Scientist: The surface in question is a stretch of strand, loop and helix near the start of a protein kinase domain-containing protein from Cyclophyllidea. The binder is an antibody Fv, numbered sequentially along each chain.

Target: MAAKVVPYYSSDEKEAVMNEVEIMCRLRHPRLIQLYDVFVQPDRITLIMELITGGELFERVIDDNFELDEATCEKFMRQILQGVEYIHSQHIVHLDLKPENILCLSRTGFKIKIIDFGLAREVTGGDLRVMFGTPEFVAPEVISFEPVTYATDMWSIGVVCYVL

Starting Fv: VH: EVQLQQSGAELVRPGASVKLSCTTSGFSGTLLFFHWVKQRPEQGLEWIGRLYENTGETKYDPKFQGKATITVDTSSNTAYLHLSSLTSEDTAVYYCDGNPEDDLEYYWGPGTSVTVSS VL: DIVMTQSPSSLTVTTGEKVTMTCKSSQSLYFDELGVDALTWYQQKPGQSPKLLIYWASNRESGVPDRFTGSGSGTDFTLSISGVQAEDLAVYYCQNRFSSVYTFGAGTKLELK

A model of the two together, with the target as the first chain:
Amino acid sequence: MAAKVVPYYSSDEKEAVMNEVEIMCRLRHPRLIQLYDVFVQPDRITLIMELITGGELFERVIDDNFELDEATCEKFMRQILQGVEYIHSQHIVHLDLKPENILCLSRTGFKIKIIDFGLAREVTGGDLRVMFGTPEFVAPEVISFEPVTYATDMWSIGVVCYVL
Amino acid sequence: EVQLQQSGAELVRPGASVKLSCTTSGFSGTLLFFHWVKQRPEQGLEWIGRLYENTGETKYDPKFQGKATITVDTSSNTAYLHLSSLTSEDTAVYYCDGNPEDDLEYYWGPGTSVTVSS
Amino acid sequence: DIVMTQSPSSLTVTTGEKVTMTCKSSQSLYFDELGVDALTWYQQKPGQSPKLLIYWASNRESGVPDRFTGSGSGTDFTLSISGVQAEDLAVYYCQNRFSSVYTFGAGTKLELK
Repeated sequence: MAAKVVPYYSSDEKEAVMNEVEIMCRLRHPRLIQLYDVFVQPDRITLIMELITGGELFERVIDDNFELDEATCEKFMRQILQGVEYIHSQHIVHLDLKPENILCLSRTGFKIKIIDFGLAREVTGGDLRVMFGTPEFVAPEVISFEPVTYATDMWSIGVVCYVL
Repeated sequence: EVQLQQSGAELVRPGASVKLSCTTSGFSGTLLFFHWVKQRPEQGLEWIGRLYENTGETKYDPKFQGKATITVDTSSNTAYLHLSSLTSEDTAVYYCDGNPEDDLEYYWGPGTSVTVSS
Repeated sequence: DIVMTQSPSSLTVTTGEKVTMTCKSSQSLYFDELGVDALTWYQQKPGQSPKLLIYWASNRESGVPDRFTGSGSGTDFTLSISGVQAEDLAVYYCQNRFSSVYTFGAGTKLELK
């Protein structure tokens, strides 16, 4: 298991972190990094998370010693879609899907996990709007400050597929 | 070495806009909260606002609403302070400060001097 | 907005003396959920960026000497320096961290005689 320590210096900062944690606590799936426990102290929040040792998917696919073929791409993309399907089934959008947020479970295997739910939001109606994300991967509606939906994540997945 | 780096001094005309940057260096993860603070010559500190990088959420002192906008580029771990419709009242040093995840230290940047002159 | 009032505005002291400065907030900074006060102290030496000294009213930031002590609660807070040294010449600011508008006090300037 790995520990992630999040310091905070105000009640507002604590609330911001805990809102993120609440989403992570609701998500349990083989394709998503698992949050096991949360400890709240006066000056920090400690997250106990699944340890993942395989490194970023992007680092593996750009390695000159790695030969990425169409079958291998399909394996990676199928897993990403399985994870996103689950997230959307929980009425949540990820909003920061990019290769850096996809880790390989081990250094030699092909299993992956989606990480970093910091920008994730619950979809409760038609008026969810956000202004930030990773420029290369964000959907047009984010750039235009228009309502975001599950399709917003699908745009980002398309860009991930293109760079693979 | 873990530090915050800020963009260089700006000399601008009244009515113009300026974009200041604050970049993390030596951090293994993301910076969590970026704060921006204004200090006019020989005066005290004024909090402008902050951004939570993980969610993109911002909060501002109401007196900077419409003057200041804080944004972030998560791929480069760089926060920006956009200042619009500059006047002589905006002549100041602008600091970024904040804390990264997995680091129990609090950091201040060196400040960026903005001079608004006709 | 929470108004932060620091006093005195300046202090002139001799090396080795004990120094006490105060910070008063217009509203309580006590955070019931955690049982701590959301007050931060900063030191700004001439020509330098501010530096965090004390957070949550009484916790010293890493690397801050033991001679710096934060105390108080509610609306009344104190920063004490036991045995002032030459490198302590600075302006000291308190900041409210209780609400979403993090107002600073006007500062207390520490000078040596």

Colleague: Every structure and outcome here comes from a computer's prediction of each variant's interface, not from measurement. The starting Fv, our first incumbent, has no reliable placement on the target.

Scientist: What happens with heavy-chain p.Thr58Tyr and light-chain p.Ser99Arg?

Colleague: That variant scores below the start. It enlarges side chains in CDR-H2 and CDR-L3, but its placement stays uncertain, so contacts cannot explain why.

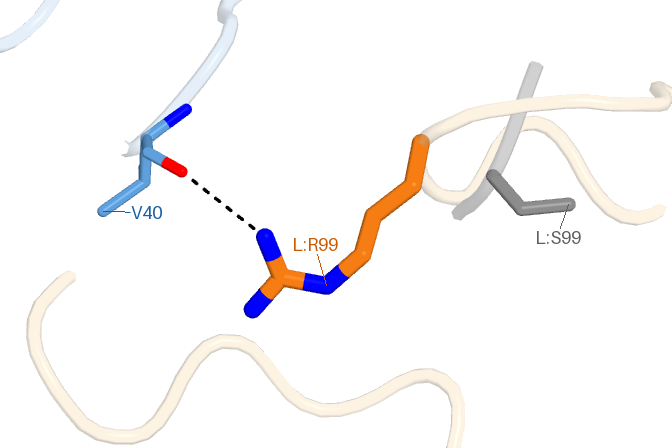
Light-chain p.Ser99Arg near target Val40, old binder overlaid on the new pose, with the old side chain gray, the new orange and target residues blue. Throughout, dashed lines are the polar contacts of just the one model drawn; the text counts only contacts that most of the models share.

Scientist: And heavy-chain p.Arg50Glu and p.Leu104Met with light-chain p.Phe31Tyr?

Colleague: They are predicted to diminish binding. A CDR-H2 charge reversal accompanies two milder substitutions, again without trustworthy contacts.

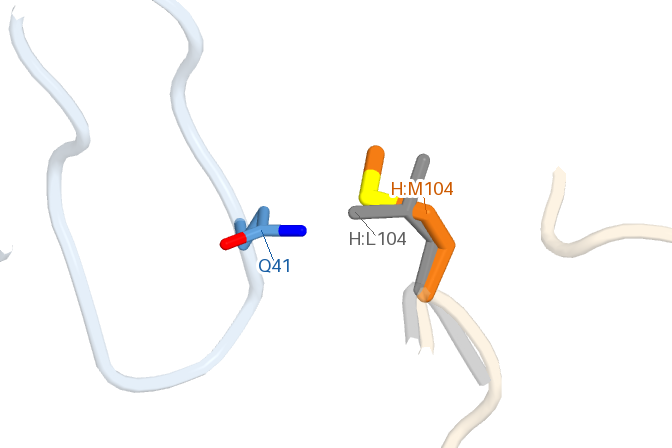
Heavy-chain p.Leu104Met near target Gln41, old binder overlaid on the new pose.

Scientist: Heavy-chain p.Phe33Lys with light-chain p.Ser100Asn?

Colleague: The pair is computed to be unfavorable. CDR-H1 trades a ring for a charge, CDR-L3 gains an amide, and docking remains unresolved.

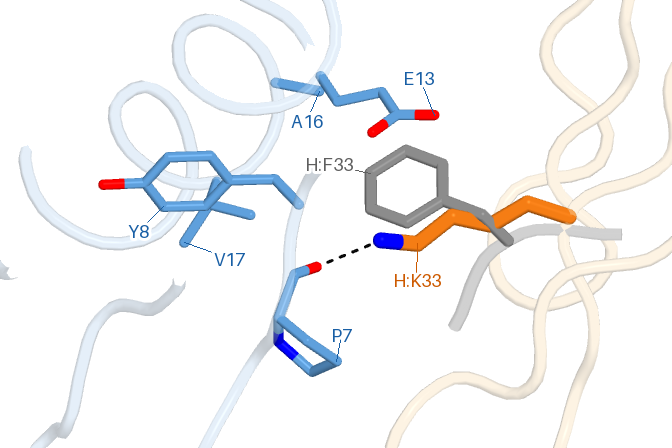
Heavy-chain p.Phe33Lys near target Glu13, Ala16 and Val17.

Scientist: What about heavy-chain p.Phe33Gly and p.Asp103Ser?

Colleague: This is expected to be a weaker binder. Removing that ring and a CDR-H3 charge yields no dependable pose.

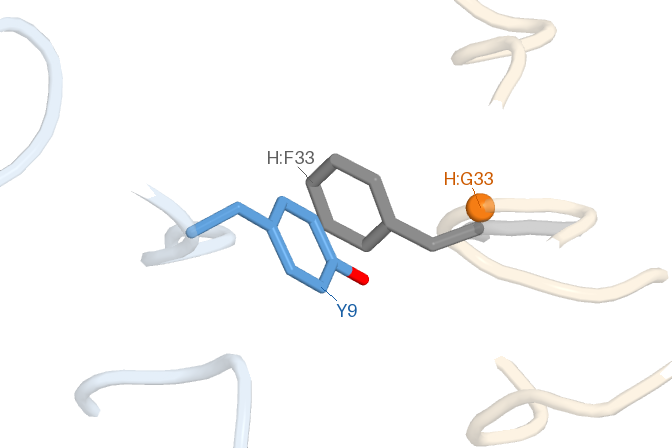
Heavy-chain p.Phe33Gly near target Tyr9, old binder overlaid on the new pose.

Scientist: Heavy-chain p.Pro100Ser and p.Asp102Trp, plus light-chain p.Leu34Lys?

Colleague: They score below the incumbent. CDR-H3 loses a rigid proline and gains bulk, while CDR-L1 gains a positive charge; their partners are unclear.

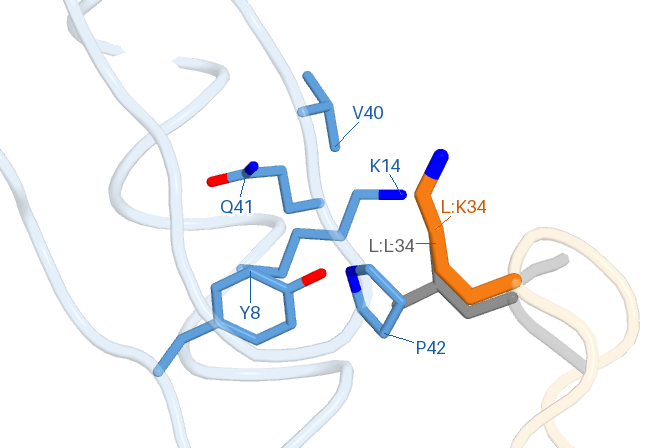
Light-chain p.Leu34Lys near target Tyr8 and Lys14.

Scientist: How do heavy-chain p.His35Lys and p.Thr55Trp fare?

Colleague: Predicted binding diminishes. With lysine in CDR-H1 and a large ring in CDR-H2, the Fv still cannot be placed reliably.

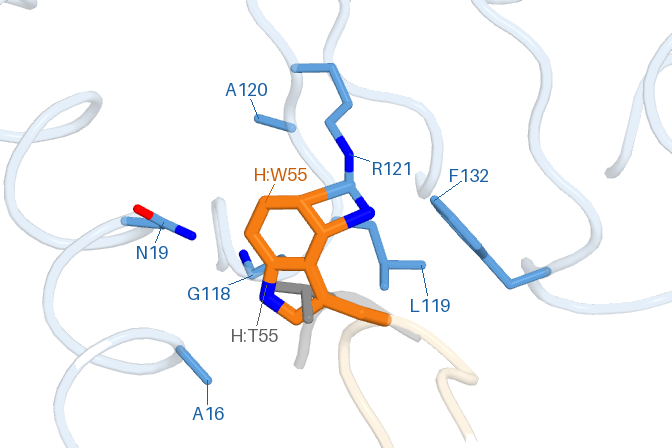
Heavy-chain p.Thr55Trp near target Leu119, Arg121 and Phe132.

Scientist: Heavy-chain p.Phe33Tyr with light-chain p.Ser100Asp?

Colleague: That is computed to be unfavorable. It adds a hydroxyl and a carboxylate, in a pose too doubtful to interpret.

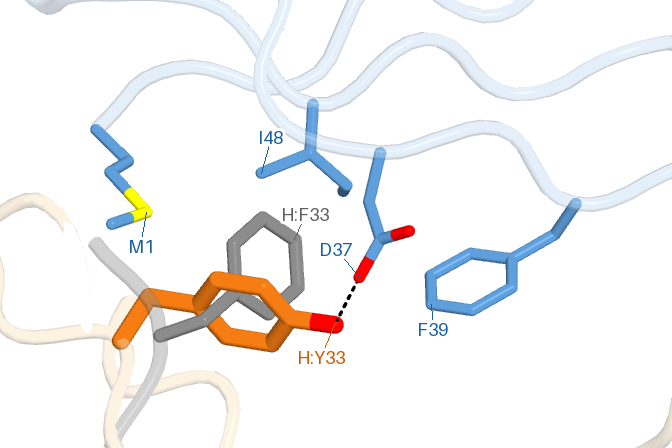
Heavy-chain p.Phe33Tyr near target Asp37 and Phe39, old binder overlaid on the new pose.

Scientist: And heavy-chain p.Phe33Tyr, p.Gly56Ala and p.Lys59His together?

Colleague: They score below the start, which remains the incumbent. Placement is still uncertain, and since heavy-chain Phe33 never changes alone, its replacement cannot take the blame.

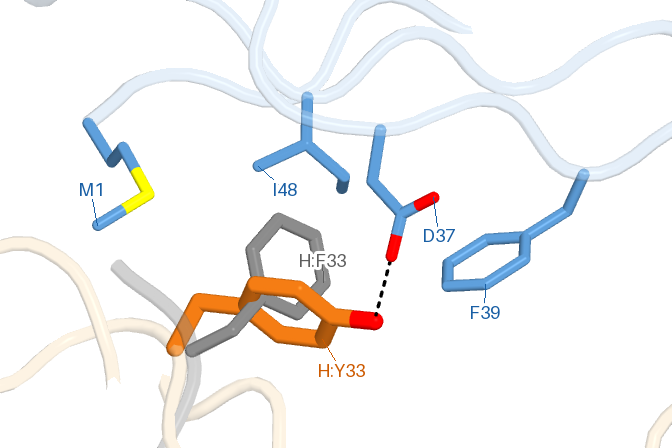
Heavy-chain p.Phe33Tyr near target Phe39 and Ile48, old binder overlaid on the new pose.

Scientist: What about heavy-chain p.Gly56Arg and p.Tyr106Arg?

Colleague: The modelled interface improves greatly, and this becomes the incumbent. A credible pose appears: Arg56 in CDR-H2 lies against target Leu119 and Phe132, and Arg106 in CDR-H3 against target Tyr9. Arginine's long chain and flat end probably suit these hydrophobic and aromatic surfaces, though the two mutations' effects cannot be separated.

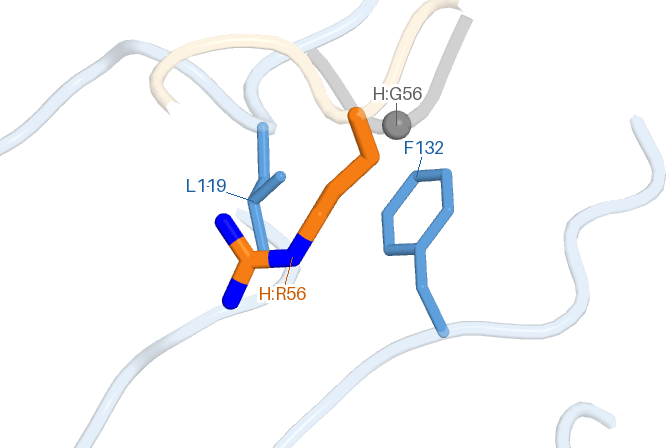
Heavy-chain p.Gly56Arg near target Leu119 and Phe132.

Scientist: Heavy-chain p.Arg50Lys with light-chain p.Phe31Ile?

Colleague: That is expected to be a much weaker binder. In the incumbent, heavy-chain Arg50 forms a salt bridge with target Asp12, and light-chain Phe31 rests on target Ser11 and Lys14. The variant loses its reliable placement. Lysine keeps the charge but may miss arginine's geometry, or the lost ring may matter.

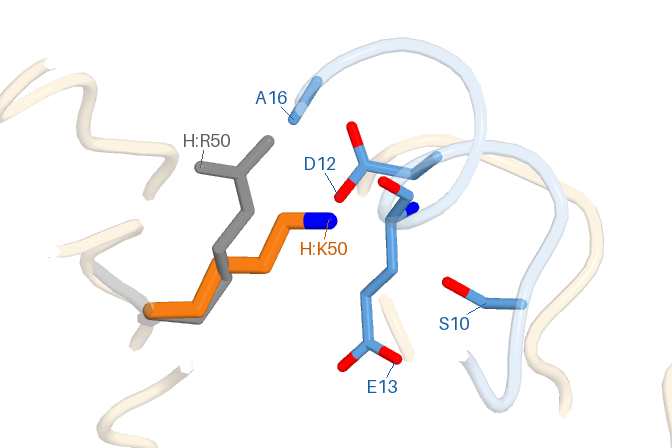
Heavy-chain p.Arg50Lys near target Asp12, variant overlaid on the earlier pose.

Scientist: Heavy-chain p.Tyr52Asp, p.Asn54Asp and p.Leu104Tyr?

Colleague: The modelled interface deteriorates sharply, and the pose becomes uncertain. Heavy-chain Tyr52 and Asn54 both hydrogen-bond to target Glu20, which two aspartates would plausibly repel. Heavy-chain Leu104 fits against target Pro7 and Arg44, where tyrosine might be too bulky.

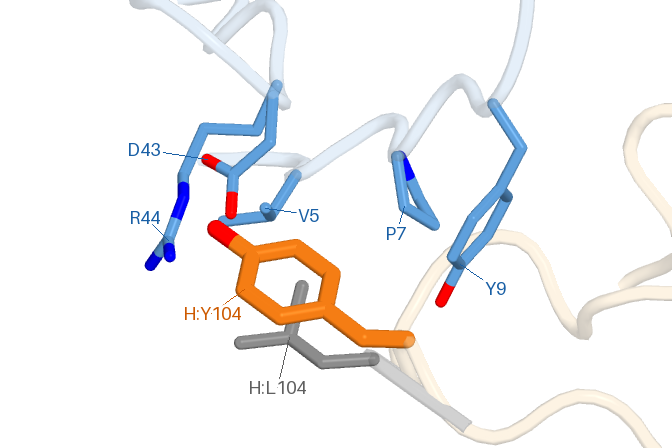
Heavy-chain p.Leu104Tyr near target Pro7, Tyr9 and Arg44, variant overlaid on the earlier pose.

Scientist: How about heavy-chain p.Asp102Gly and light-chain p.Phe31Asp?

Colleague: They are predicted to boost binding and are carried forward. Heavy-chain Gly102 gives up aspartate's side-chain hydrogen bond to target Val5 but keeps the bond between backbones, suggesting the side chain is dispensable. Light-chain Asp31 replaces ring packing with a hydrogen bond to target Ser11, perhaps suiting this polar patch, although light-chain Phe98 loses its backbone bond to that serine.

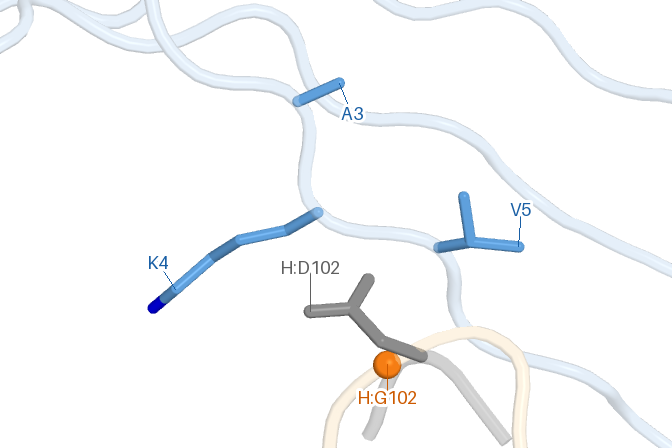
Heavy-chain p.Asp102Gly near target Lys4 and Val5.

Scientist: Heavy-chain p.Leu32Val and p.Asn54Ser, with light-chain p.Arg97Gly?

Colleague: This variant scores above the incumbent and replaces it. The smaller heavy-chain residues keep their partners: Val32 touches target Val6, and Ser54 hydrogen-bonds to target Glu20. Light-chain position 97 loses a salt bridge to target Glu13 and packing against Tyr9 and Ser10, but its backbone now bonds to that of target Ser11.

Elsewhere, heavy-chain Asn99 gains a hydrogen bond to target Tyr9, heavy-chain Leu104 gains packing against target Arg44, and light-chain Asp31 forms a salt bridge with target Lys14. Less bulk may let the loops settle closer.

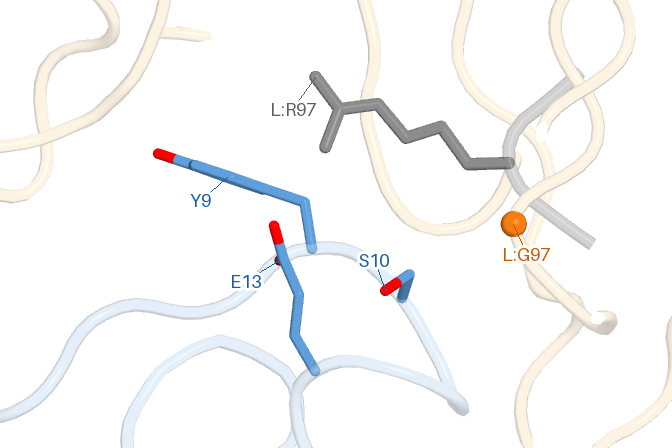
Light-chain p.Arg97Gly near target Tyr9, Ser10 and Glu13.

Scientist: Heavy-chain p.Tyr52Phe and p.Thr55Ile, plus light-chain p.Leu34Phe?

Colleague: They are computed to be strongly unfavorable. Heavy-chain Phe52 loses the hydrogen bond to target Glu20 and contact with Val17. Heavy-chain Ile55 leaves target Glu20 and Gly118, and touches Arg121 without the former backbone bond. Heavy-chain Asn99 also loses its bond to target Tyr9. Light-chain Phe34 exchanges target Tyr8 for Val40, Gln41 and Pro42, but these and other new contacts apparently cannot compensate.

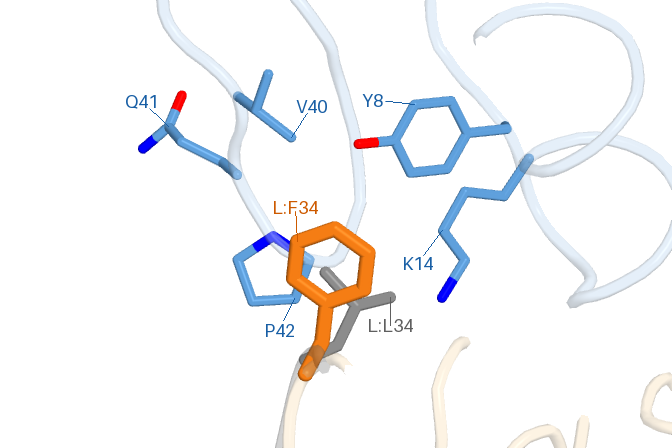
Light-chain p.Leu34Phe near target Tyr8, Lys14, Val40, Gln41 and Pro42.

Scientist: And heavy-chain p.Tyr52Asn with p.Glu101Thr?

Colleague: That scores far below the incumbent. Tyrosine spans target Ala16, Val17 and Glu20, whereas asparagine only grazes Ala16, probably being too short to cover the helix. Threonine barely reaches target Lys4, where glutamate rests in the incumbent. Heavy-chain Phe33 and Thr55 lose contacts too.

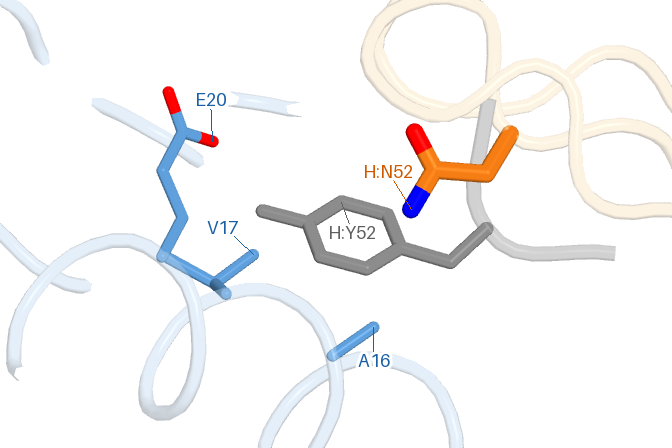
Heavy-chain p.Tyr52Asn near target Ala16, Val17 and Glu20.

Scientist: Light-chain p.Gly97Ala and p.Tyr102His?

Colleague: Predicted binding is essentially unchanged, so the incumbent stays. Alanine keeps the backbone bond to target Ser11 and adds contact with Ser10. Histidine keeps tyrosine's hydrogen bond to target Asp12 but lets go of Ser10. The changes may offset each other.

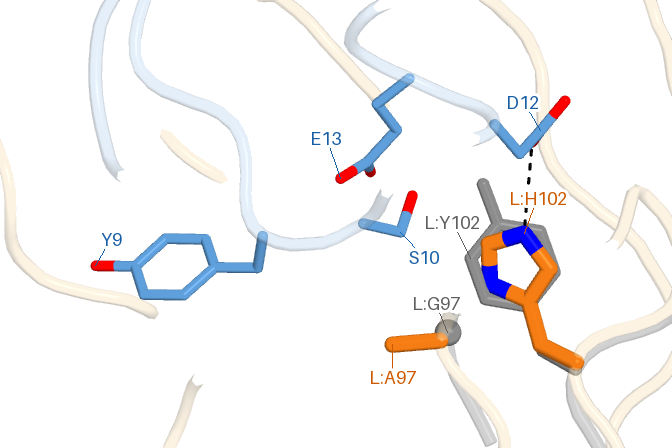
Light-chain p.Gly97Ala and p.Tyr102His near target Ser10 and Asp12.

Scientist: Heavy-chain p.Tyr52Arg, p.Pro100Val and p.Gly102Met?

Colleague: The modelled interface deteriorates. Arginine forms a salt bridge with target Glu20 but sacrifices tyrosine's packing on the helix. Valine, like proline, only brushes target Pro7, while methionine keeps the backbone bond and adds contact with target Lys4 and Val5. Heavy-chain Asn99 disengages from target Tyr9, and the losses seem to outweigh the gains.

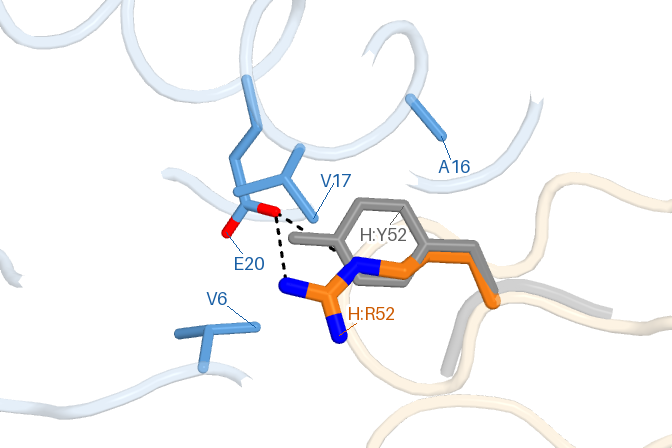
Heavy-chain p.Tyr52Arg near target Ala16, Val17 and Glu20.

Scientist: Which design comes out best overall?

Colleague: The one carrying heavy-chain p.Leu32Val, p.Asn54Ser, p.Gly56Arg, p.Asp102Gly and p.Tyr106Arg, with light-chain p.Phe31Asp and p.Arg97Gly. It is expected to be a far stronger binder than the start, though confidence in its interface is only moderate.

Final Fv: VH: EVQLQQSGAELVRPGASVKLSCTTSGFSGTLVFFHWVKQRPEQGLEWIGRLYESTRETKYDPKFQGKATITVDTSSNTAYLHLSSLTSEDTAVYYCDGNPEGDLERYWGPGTSVTVSS VL: DIVMTQSPSSLTVTTGEKVTMTCKSSQSLYDDELGVDALTWYQQKPGQSPKLLIYWASNRESGVPDRFTGSGSGTDFTLSISGVQAEDLAVYYCQNGFSSVYTFGAGTKLELK

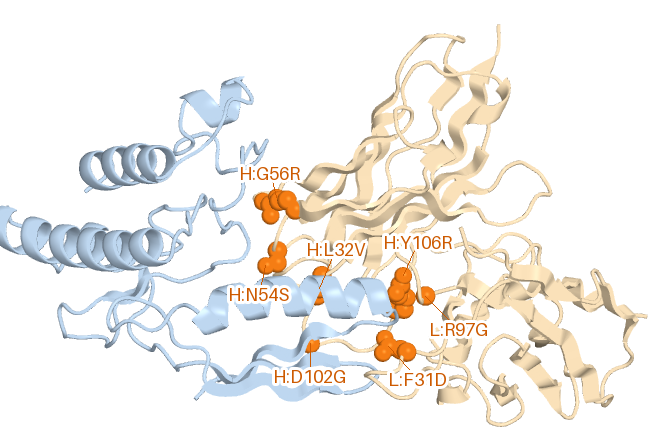
The final complex, target pale blue and binder pale orange, with side chains that differ from the start as orange spheres.

Scientist: So what does this target want from a binder?

Colleague: The mutations come in groups, so individual preferences are inferences. Along the target helix, the predictions favor heavy-chain Tyr52, whose ring covers Ala16 and Val17 while its hydroxyl bonds to Glu20, supported by small polar residues at heavy-chain 54 and 55. They favor complementary charges: heavy-chain Arg50 and Lys59 facing target Asp12, and light-chain Asp31 and Glu33 facing target Lys14.

They also favor heavy-chain Arg56 over target Leu119 and Phe132, and heavy-chain Asn99, Leu104 and Arg106 with light-chain Trp56 around target Tyr9. Where backbones pair, at heavy-chain 102 and light-chain 97, small residues suffice.

They argue against acids near target Glu20, replacing heavy-chain Tyr52, trading hydrogen bonds for hydrophobic bulk, and assuming that a conservative swap is harmless.